A nanobody against N(4)-acetylcytidine amidohydrolase

Let's begin with the surface this nanobody covers on its target, the bacterial enzyme N(4)-acetylcytidine amidohydrolase. A stretch near the target's N-terminus offers backbone groups, a phenylalanine and an arginine. A helix presents isoleucines among acidic side chains, and nearby loops add tyrosine and glutamate. Every structure and outcome we will discuss is computed, and none comes from an experiment.

Here is the target: MSQSEITFFQRFEADILLGKKTITIRDESEKDYVPNSVVQVSTYEEGRWFCELKIQSVNAIKFSELSDFHATQENMTLSELKDIIQDIYPNIEKLYVISYEFIG

And here is the starting nanobody: QLQLQESGPGLVKPSETLSLTCTVSGGSVSNRYYYWGWIRQPPGKGLEWIGHIDHSGRTRYNPSLENRVTISVDTSKNQFSLKLSSVTAADTAVYYCARWSIISGSRDSPAYRGQGTLVTVSS

In silico complex, binder last:
């Protein structure tokens, strides 16, 4: 069964709706989104649906391949992003970049 | 190593205020990359997000509870707290303090959380 739902913290809602946040970085447990599928998007905090996204791609990257693009998507510096990821995912080598388009 | 420890009364009378404190060790409540907050699990039910607070004191609360909930932080003691007013039997639950990174928003991403404390609302 393909993943048809995804959640974000509310802090990201405005940027997603404006098309400014077009990726999310997840671990292996969330790698199974299907390109060209539509997912229902809810806030993590209260489960409130707020949009649909069309999945564009799901690409594995190494921790060392994180770049300023990824950090800008999280509204932080690359150094800050790397520090956070190492704290929440110790010793992680592979992350999954899920790319999407806001459709409504 | 990060540890989160809940403390507070395990029994609260209806209409009174539930008050819990979380003591943080191995981390700082002032860290700007984390939310600190509370989740609860009523008997036989799933986890419910109550709310969180960031380093600057900004809060978000579950809309179903927001008129009754206050989360605050005490940086000098490295603690944060929950007050839930006007409690009823429906507020009986295991309460957990928790930390989220600000980049995590997945239902499947781990929140770092304490062991939990049962709070019973009973007359």
């Amino acid at each position: 069964m393909s993943q048809s739902e995804i959640t974000f913290f509310q802090r990201f809602e405005a940027d997603i709706l404006l098309g400014k946040k077009t990726i999310t970085i997840r671990d292996e447990s969330e790698k199974d989104y299907v390109p060209n599928s539509v997912v229902q998007v809810s806030t993590y905090e209260e489960g409130r649906w707020f949009c649909e996204l069309k999945i564009q791609s799901v690409n594995a990257i190494k921790f060392s391949e994180l770049s300023d693009f990824h950090a800008t998507q999280e509204n932080m510096t690359l150094s800050e992003l790397k520090d956070i990821i190492q704290d929440i995912y110790p010793n992680i080598e592979k992350l999954y970049v899920i790319s999407y388009e806001f459709i409504g | 190593q990060l540890q989160l420890q809940e403390s507070g009364p395990g029994l609260v009378k209806p209409s009174e205020t539930l008050s819990l404190t979380c003591t943080v060790s191995g981390g700082s409540v002032s860290n700007r990359y984390y939310y600190w907050g509370w989740i609860r699990q009523p008997p036989g039910k799933g986890l419910e997000w109550i709310g969180h607070i960031d380093h600057s004191g900004r809060t978000r609360y579950n809309p179903s509870l927001e008129n009754r909930v206050t989360i605050s932080v005490d940086t000098s003691k490295n603690q944060f707290s929950l007050k839930l007013s006007s409690v009823t039997a429906a507020d009986t639950a295991v309460y957990y303090c928790a930390r989220w990174s600000i980049i995590s928003g997945s239902r499947d991403s781990p929140a770092y959380r304490g062991q939990g404390t049962l709070v019973t609302v009973s007359s």

Numbering runs sequentially along each chain, without an antibody scheme. Every swap is in the binder, and each design is built on and compared with the best so far, which I call the template.

We start with S106R, in CDR3. When it is modeled, the complex is greatly destabilized. The serine rests against the target's R26 and hydrogen-bonds to its E30, while the variant has no reliable placement. A long cation may sit badly beside R26, but that is an inference.

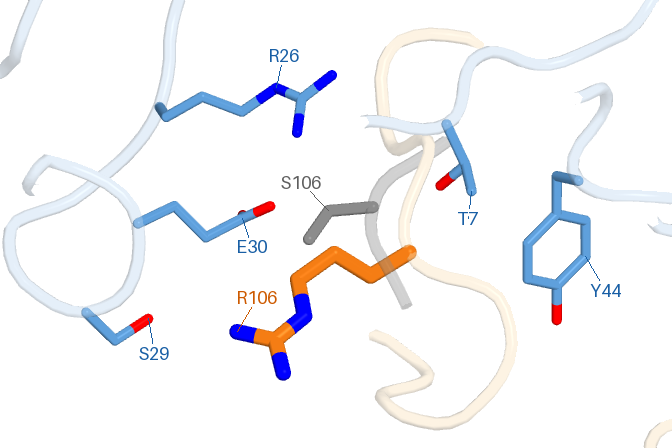
S106R near target R26 and E30, with the old side chain gray, the new one orange and target residues blue. These views use one predicted model apiece and draw its polar contacts as dashes; the text goes by what most predictions agree on, which may be fewer bonds.

Should R60F and G105R be made together, predicted recognition of the target deteriorates. In the template, R60 in CDR2 hydrogen-bonds to target Q10, and the backbone of G105 in CDR3 bonds to target T7. The new arrangement is uncertain, so we cannot divide the blame.

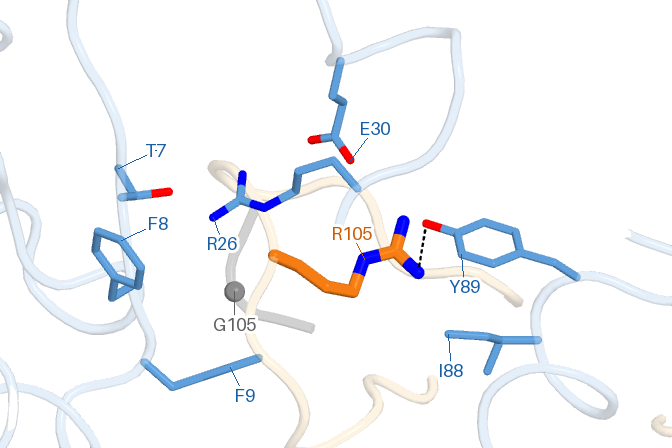
G105R beside target T7, F8 and F9.

The form with S104P and S106T is predicted to perform far worse than the template. Binder S104 only grazes target F9, while S106 bonds to target E30. No dependable pose emerges. Proline restricts the backbone and threonine adds a branch, so either might distort CDR3.

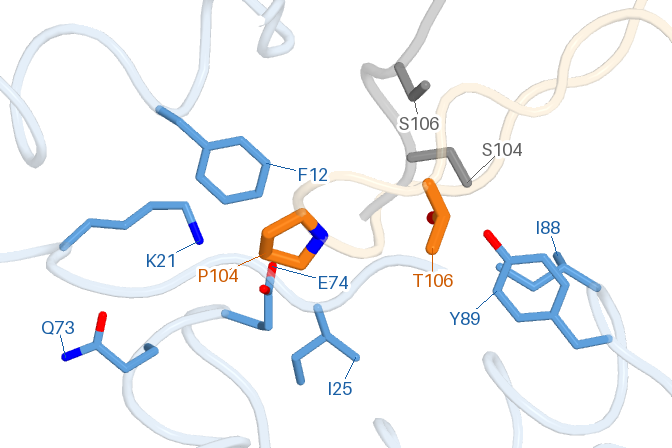
S104P and S106T laid onto the template's pose, near target F12, K21, E74 and I88.

Pairing S104A with S106I is a predicted loss for binding. The alanine meets target F8 and F12 and bonds through its backbone to E74. Position 106 leaves target R26 and E30 for I88 and Y89, and binder R107 loses its backbone bond to target T7. The loop seems to trade polar anchors for greasy contacts.

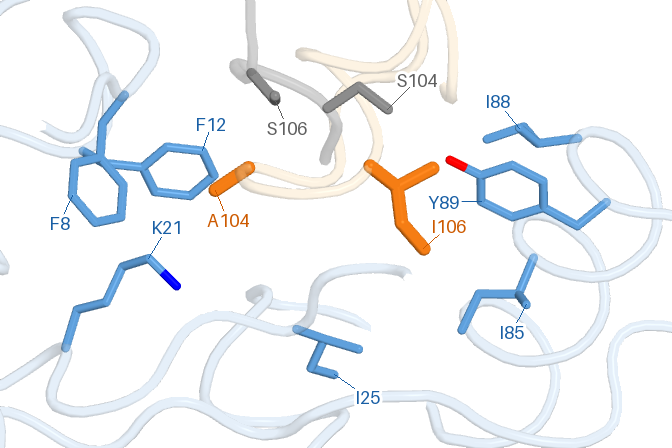
S104A and S106I near target F8, F12, I88 and Y89, with the old binder laid onto the new pose.

Owing to R99I, at the base of CDR3, the modeled complex weakens. A salt bridge to target D87 gives way to contact with I88. The binder shifts, and its R60 leaves target Q10 while framework W49 leaves target E45. The bridge may help set the binder's orientation.

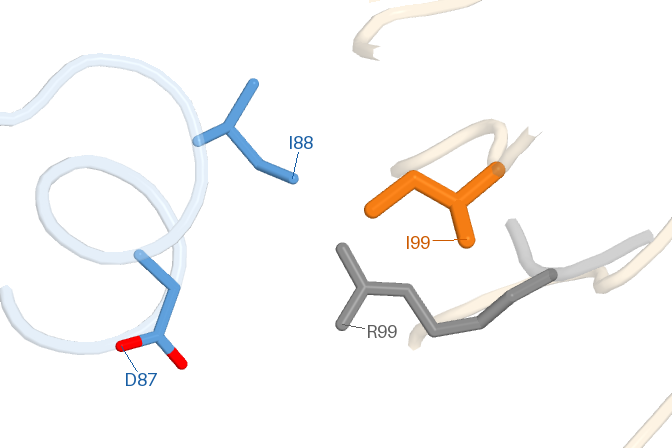
R99I beside target D87 and I88.

For R32Y, in CDR1, the computed verdict is strongly unfavorable. The arginine forms a salt bridge with E80 on the target's helix, and the variant cannot be placed with confidence. Presumably a neutral ring is a poor substitute for that charge.

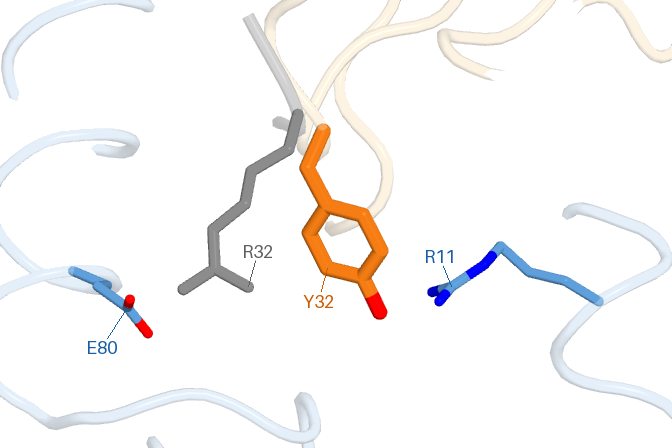
R32Y near target R11 and E80.

When Y35S and S106I are modeled together, the complex is severely destabilized. We remove a CDR1 ring that lies against target F9, along with the hydroxyl that bonds to target E30. Either could matter, and there is no trustworthy structure to consult.

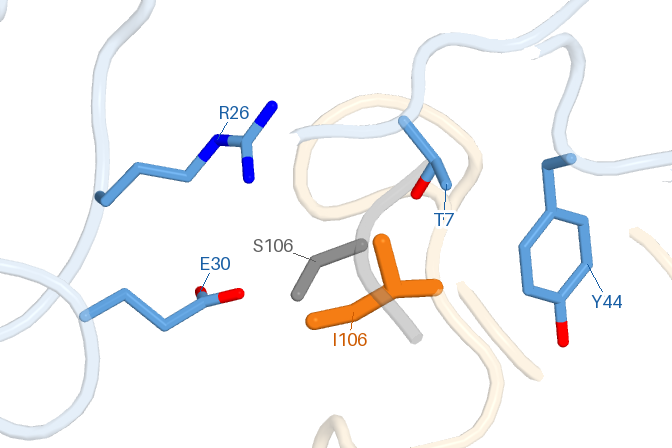
S106I near target R26 and E30.

Should we make R99Y and R107K, recognition is expected to deteriorate. The lysine keeps the backbone bond to target T7, but the tyrosine only brushes target D87. Binder Y112 picks up target I88, apparently without compensating. Both replacements of R99 give up the salt bridge, which makes that the likelier cause.

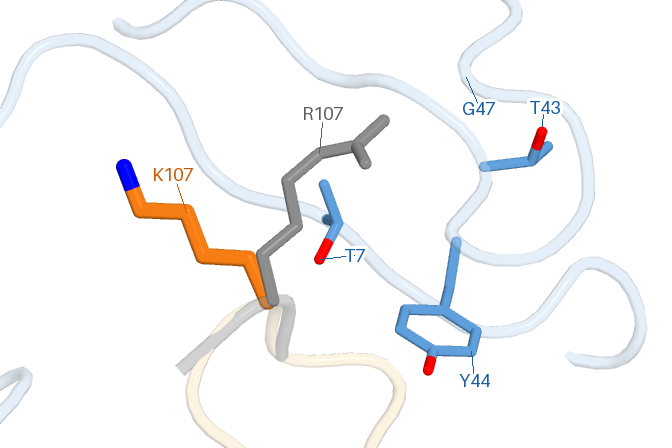
R107K near target T7 and Y44.

The S104E form is predicted to perform better than the template. Like the serine, the glutamate makes only slight contact, here with target F9 and F12. Elsewhere, binder R107 gains a hydrogen bond to the backbone of target Y44, and binder R60 eases off target Q10. These contacts do not clearly explain the gain. We carry S104E forward.

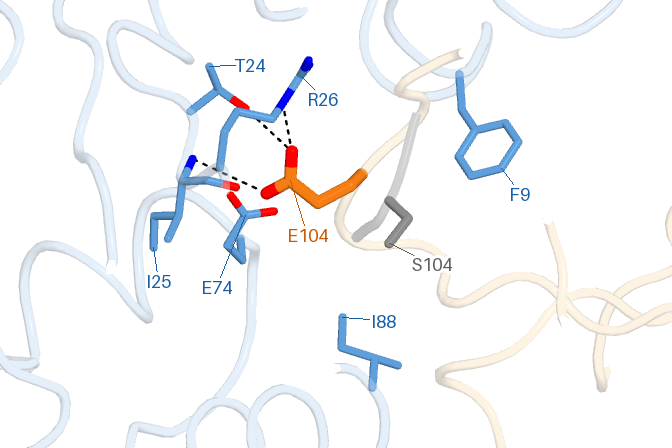
S104E among target F9, T24, R26 and E74.

W100E, in CDR3, is a computed loss for binding. Glutamate preserves the hydrogen bond to target Y44 but gives up the tryptophan's contact with F9. Even a new salt bridge from binder E104 to target K21 does not rescue it, suggesting that covering F9 with a large ring is valuable.

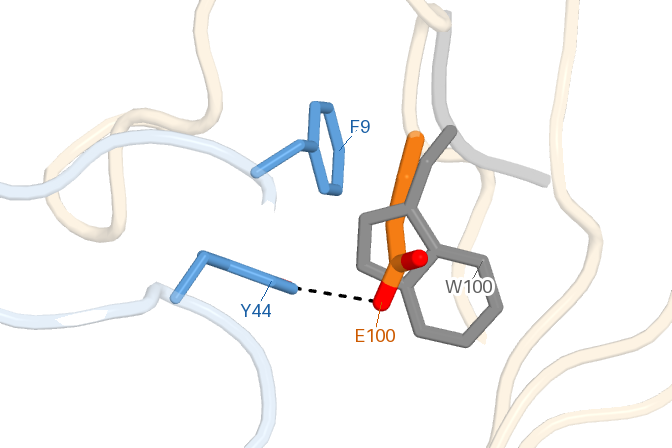
W100E beside target F9 and Y44.

With Y34G and G105A, the modeled complex weakens sharply. In CDR1 we lose the side chain that hydrogen-bonds to target D87, and in CDR3 we add a methyl where the backbone meets target T7. The pose is too uncertain to say which hurts.

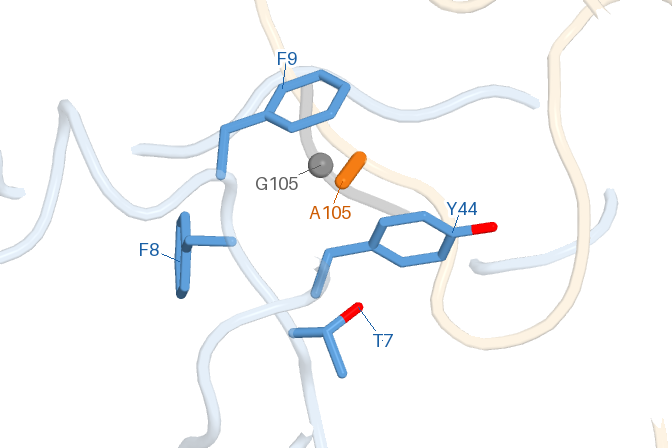
G105A near target T7, F8 and F9.

For Y33W with Y35F, both in CDR1, the prediction is strongly unfavorable. Tryptophan still covers target M76, E80 and I84, but lacks the hydrogen bond to E80. Phenylalanine keeps target R11 and loses F9, and binder R107 drops its bond to target Y44. Even swaps among aromatics can be costly together.

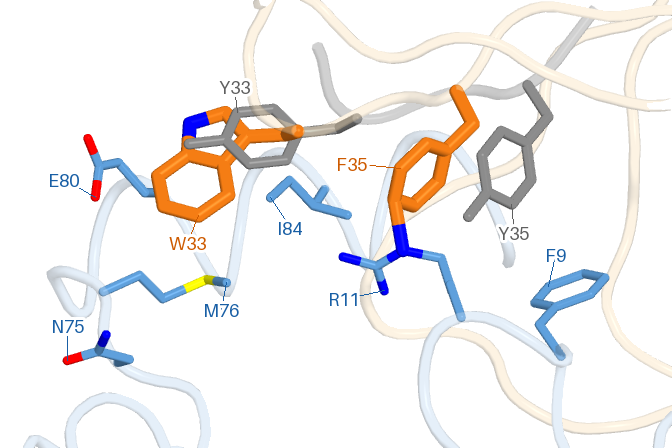
Y33W and Y35F with target F9, R11, M76, E80 and I84.

When Y33L and D108N are modeled, the complex is stabilized. Leucine lies against target E80 and I84 without the tyrosine's hydrogen bond, so that bond appears dispensable. In CDR3, asparagine stays against target E30, where aspartate puts two negative charges together. Relief of repulsion is plausible, though neither swap is tested alone. Both join S104E in the template.

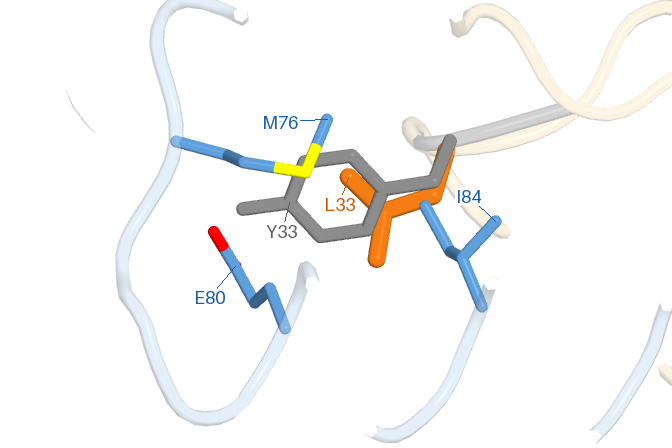
Y33L beside target M76, E80 and I84.

Should I102Q be made, in CDR3, predicted recognition deteriorates badly. The isoleucine nestles against target R11 and M76. Glutamine keeps the backbone bond to R11 and adds another hydrogen bond, but both it and binder I103 lose touch with target M76. Nonpolar contact seems worth more here than the added bond.

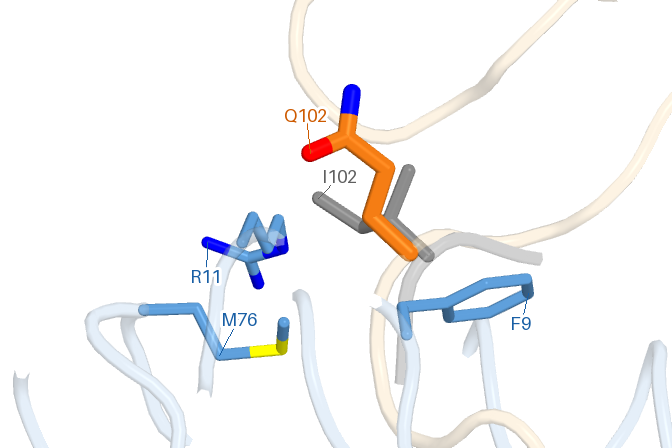
I102Q near target R11 and M76.

The S109F form performs about on a par with the template in the prediction. This CDR3 serine hydrogen-bonds to target Y89, whereas phenylalanine finds no consistent partner. That bond apparently contributes little, and the template stays as it is.

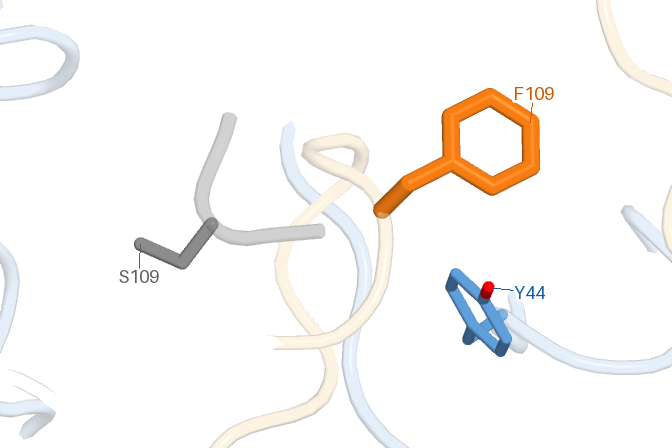
S109F and target Y44, with the old binder laid onto the new pose.

I102E is a large predicted loss for binding. Glutamate forms a salt bridge with target R11, yet the backbone bond to that residue disappears, and binder positions 102 and 103 again let go of target M76. Both polar replacements thus point toward a hydrophobic side chain here, even beside an arginine.

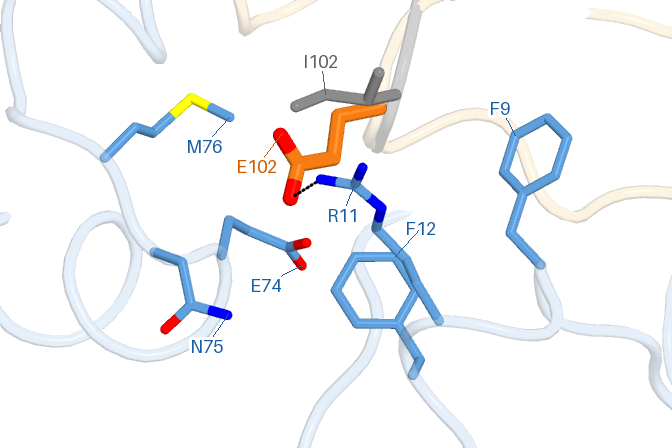
I102E among target R11, F12 and M76.

Owing to G105D and S106R together, the computed complex weakens greatly. The aspartate forms salt bridges with target K21 and R26, and the arginine pairs with target E30 while approaching the like-charged R26. But the binder shifts, losing the backbone bonds from position 105 to target T7 and from I102 to target R11. The new bridges seem to cost the original fit.

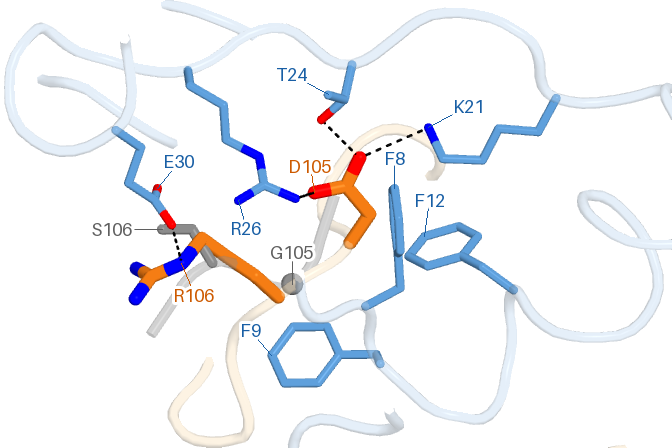
G105D and S106R with target F9, K21, R26 and E30.

For R60I with G105A, the computed call is strongly unfavorable. Isoleucine retains contact with target Q10 and adds E45, while alanine keeps the bond to target T7 and presses on F8 and F9. However, binder I102 and R107 lose their backbone bonds, and S106 leaves target R26. Perhaps the methyl displaces CDR3, which would fit the poor showing of every design that replaces G105.

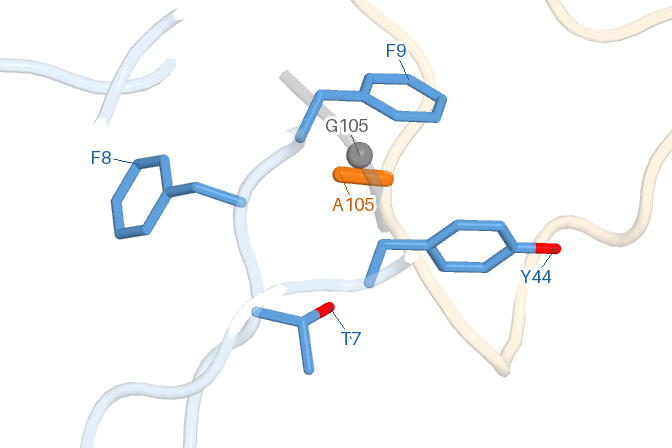
G105A with target T7, F8, F9 and Y44.

When R60Y and S101A are modeled, the complex is stabilized. Tyrosine extends the CDR2 contact from target Q10 to E45, and alanine extends the CDR3 contact from target I88 to I84. Binder H52 also gains target F9 and Y44, although binder W100 loses its packing against Y44 and R107 its bond to target T7. A methyl plausibly suits those isoleucines better than a hydroxyl, but the credit belongs to the pair, and both are kept.

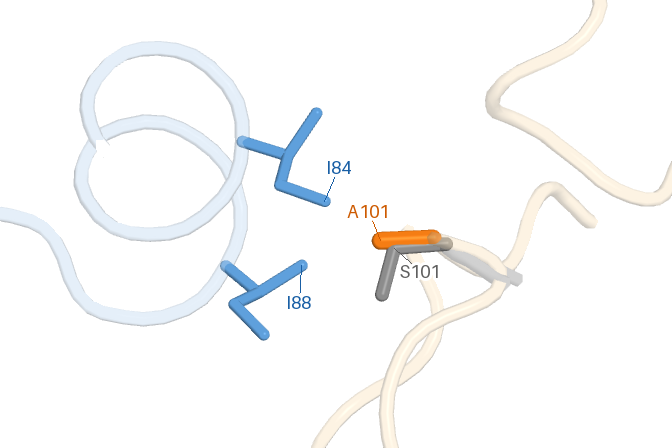
S101A beside target I84 and I88.

The best design of the series therefore carries Y33L, R60Y, S101A, S104E and D108N. It is predicted to bind far better than the start, with a confidently modeled interface.

Here is its sequence: QLQLQESGPGLVKPSETLSLTCTVSGGSVSNRLYYWGWIRQPPGKGLEWIGHIDHSGRTYYNPSLENRVTISVDTSKNQFSLKLSSVTAADTAVYYCARWAIIEGSRNSPAYRGQGTLVTVSS

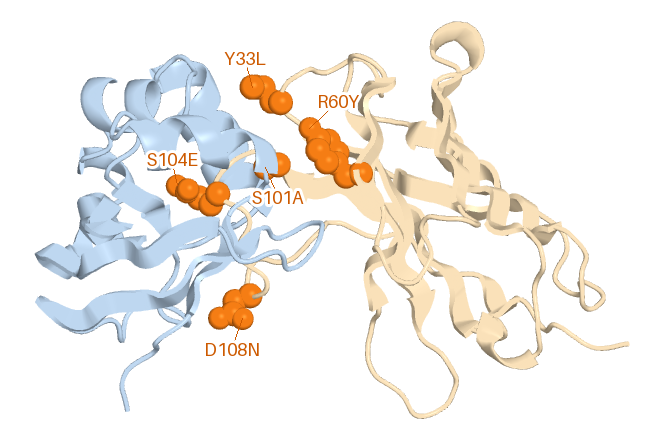
The whole final complex, with the target pale blue, the binder pale orange and side chains that differ from the start as orange spheres.

So what does this target want? Along its helix, the predictions favor binder arginines at 32 and 99, paired with target E80 and D87, and nonpolar side chains at 33, 101 and 103 around target I84. They favor a hydrophobic residue at binder 102 against target R11, and aromatic cover for target F9 from W100 and probably Y35. Tyrosine at binder 60 fits against target Q10 and E45.

Further along CDR3, they favor glutamate at 104, which reaches target K21 and T24 in the final model, then glycine at 105 and serine at 106, with a neutral residue at 108 beside target E30. The evidence for binder 33, 35, 60, 101, 105 and 108 comes from paired swaps, and for 103 from contacts alone. The predictions argue against adding bulk at 105 or 106, removing the salt bridges to the helix, and trading hydrophobic contact at 100 or 102 for polar bonds.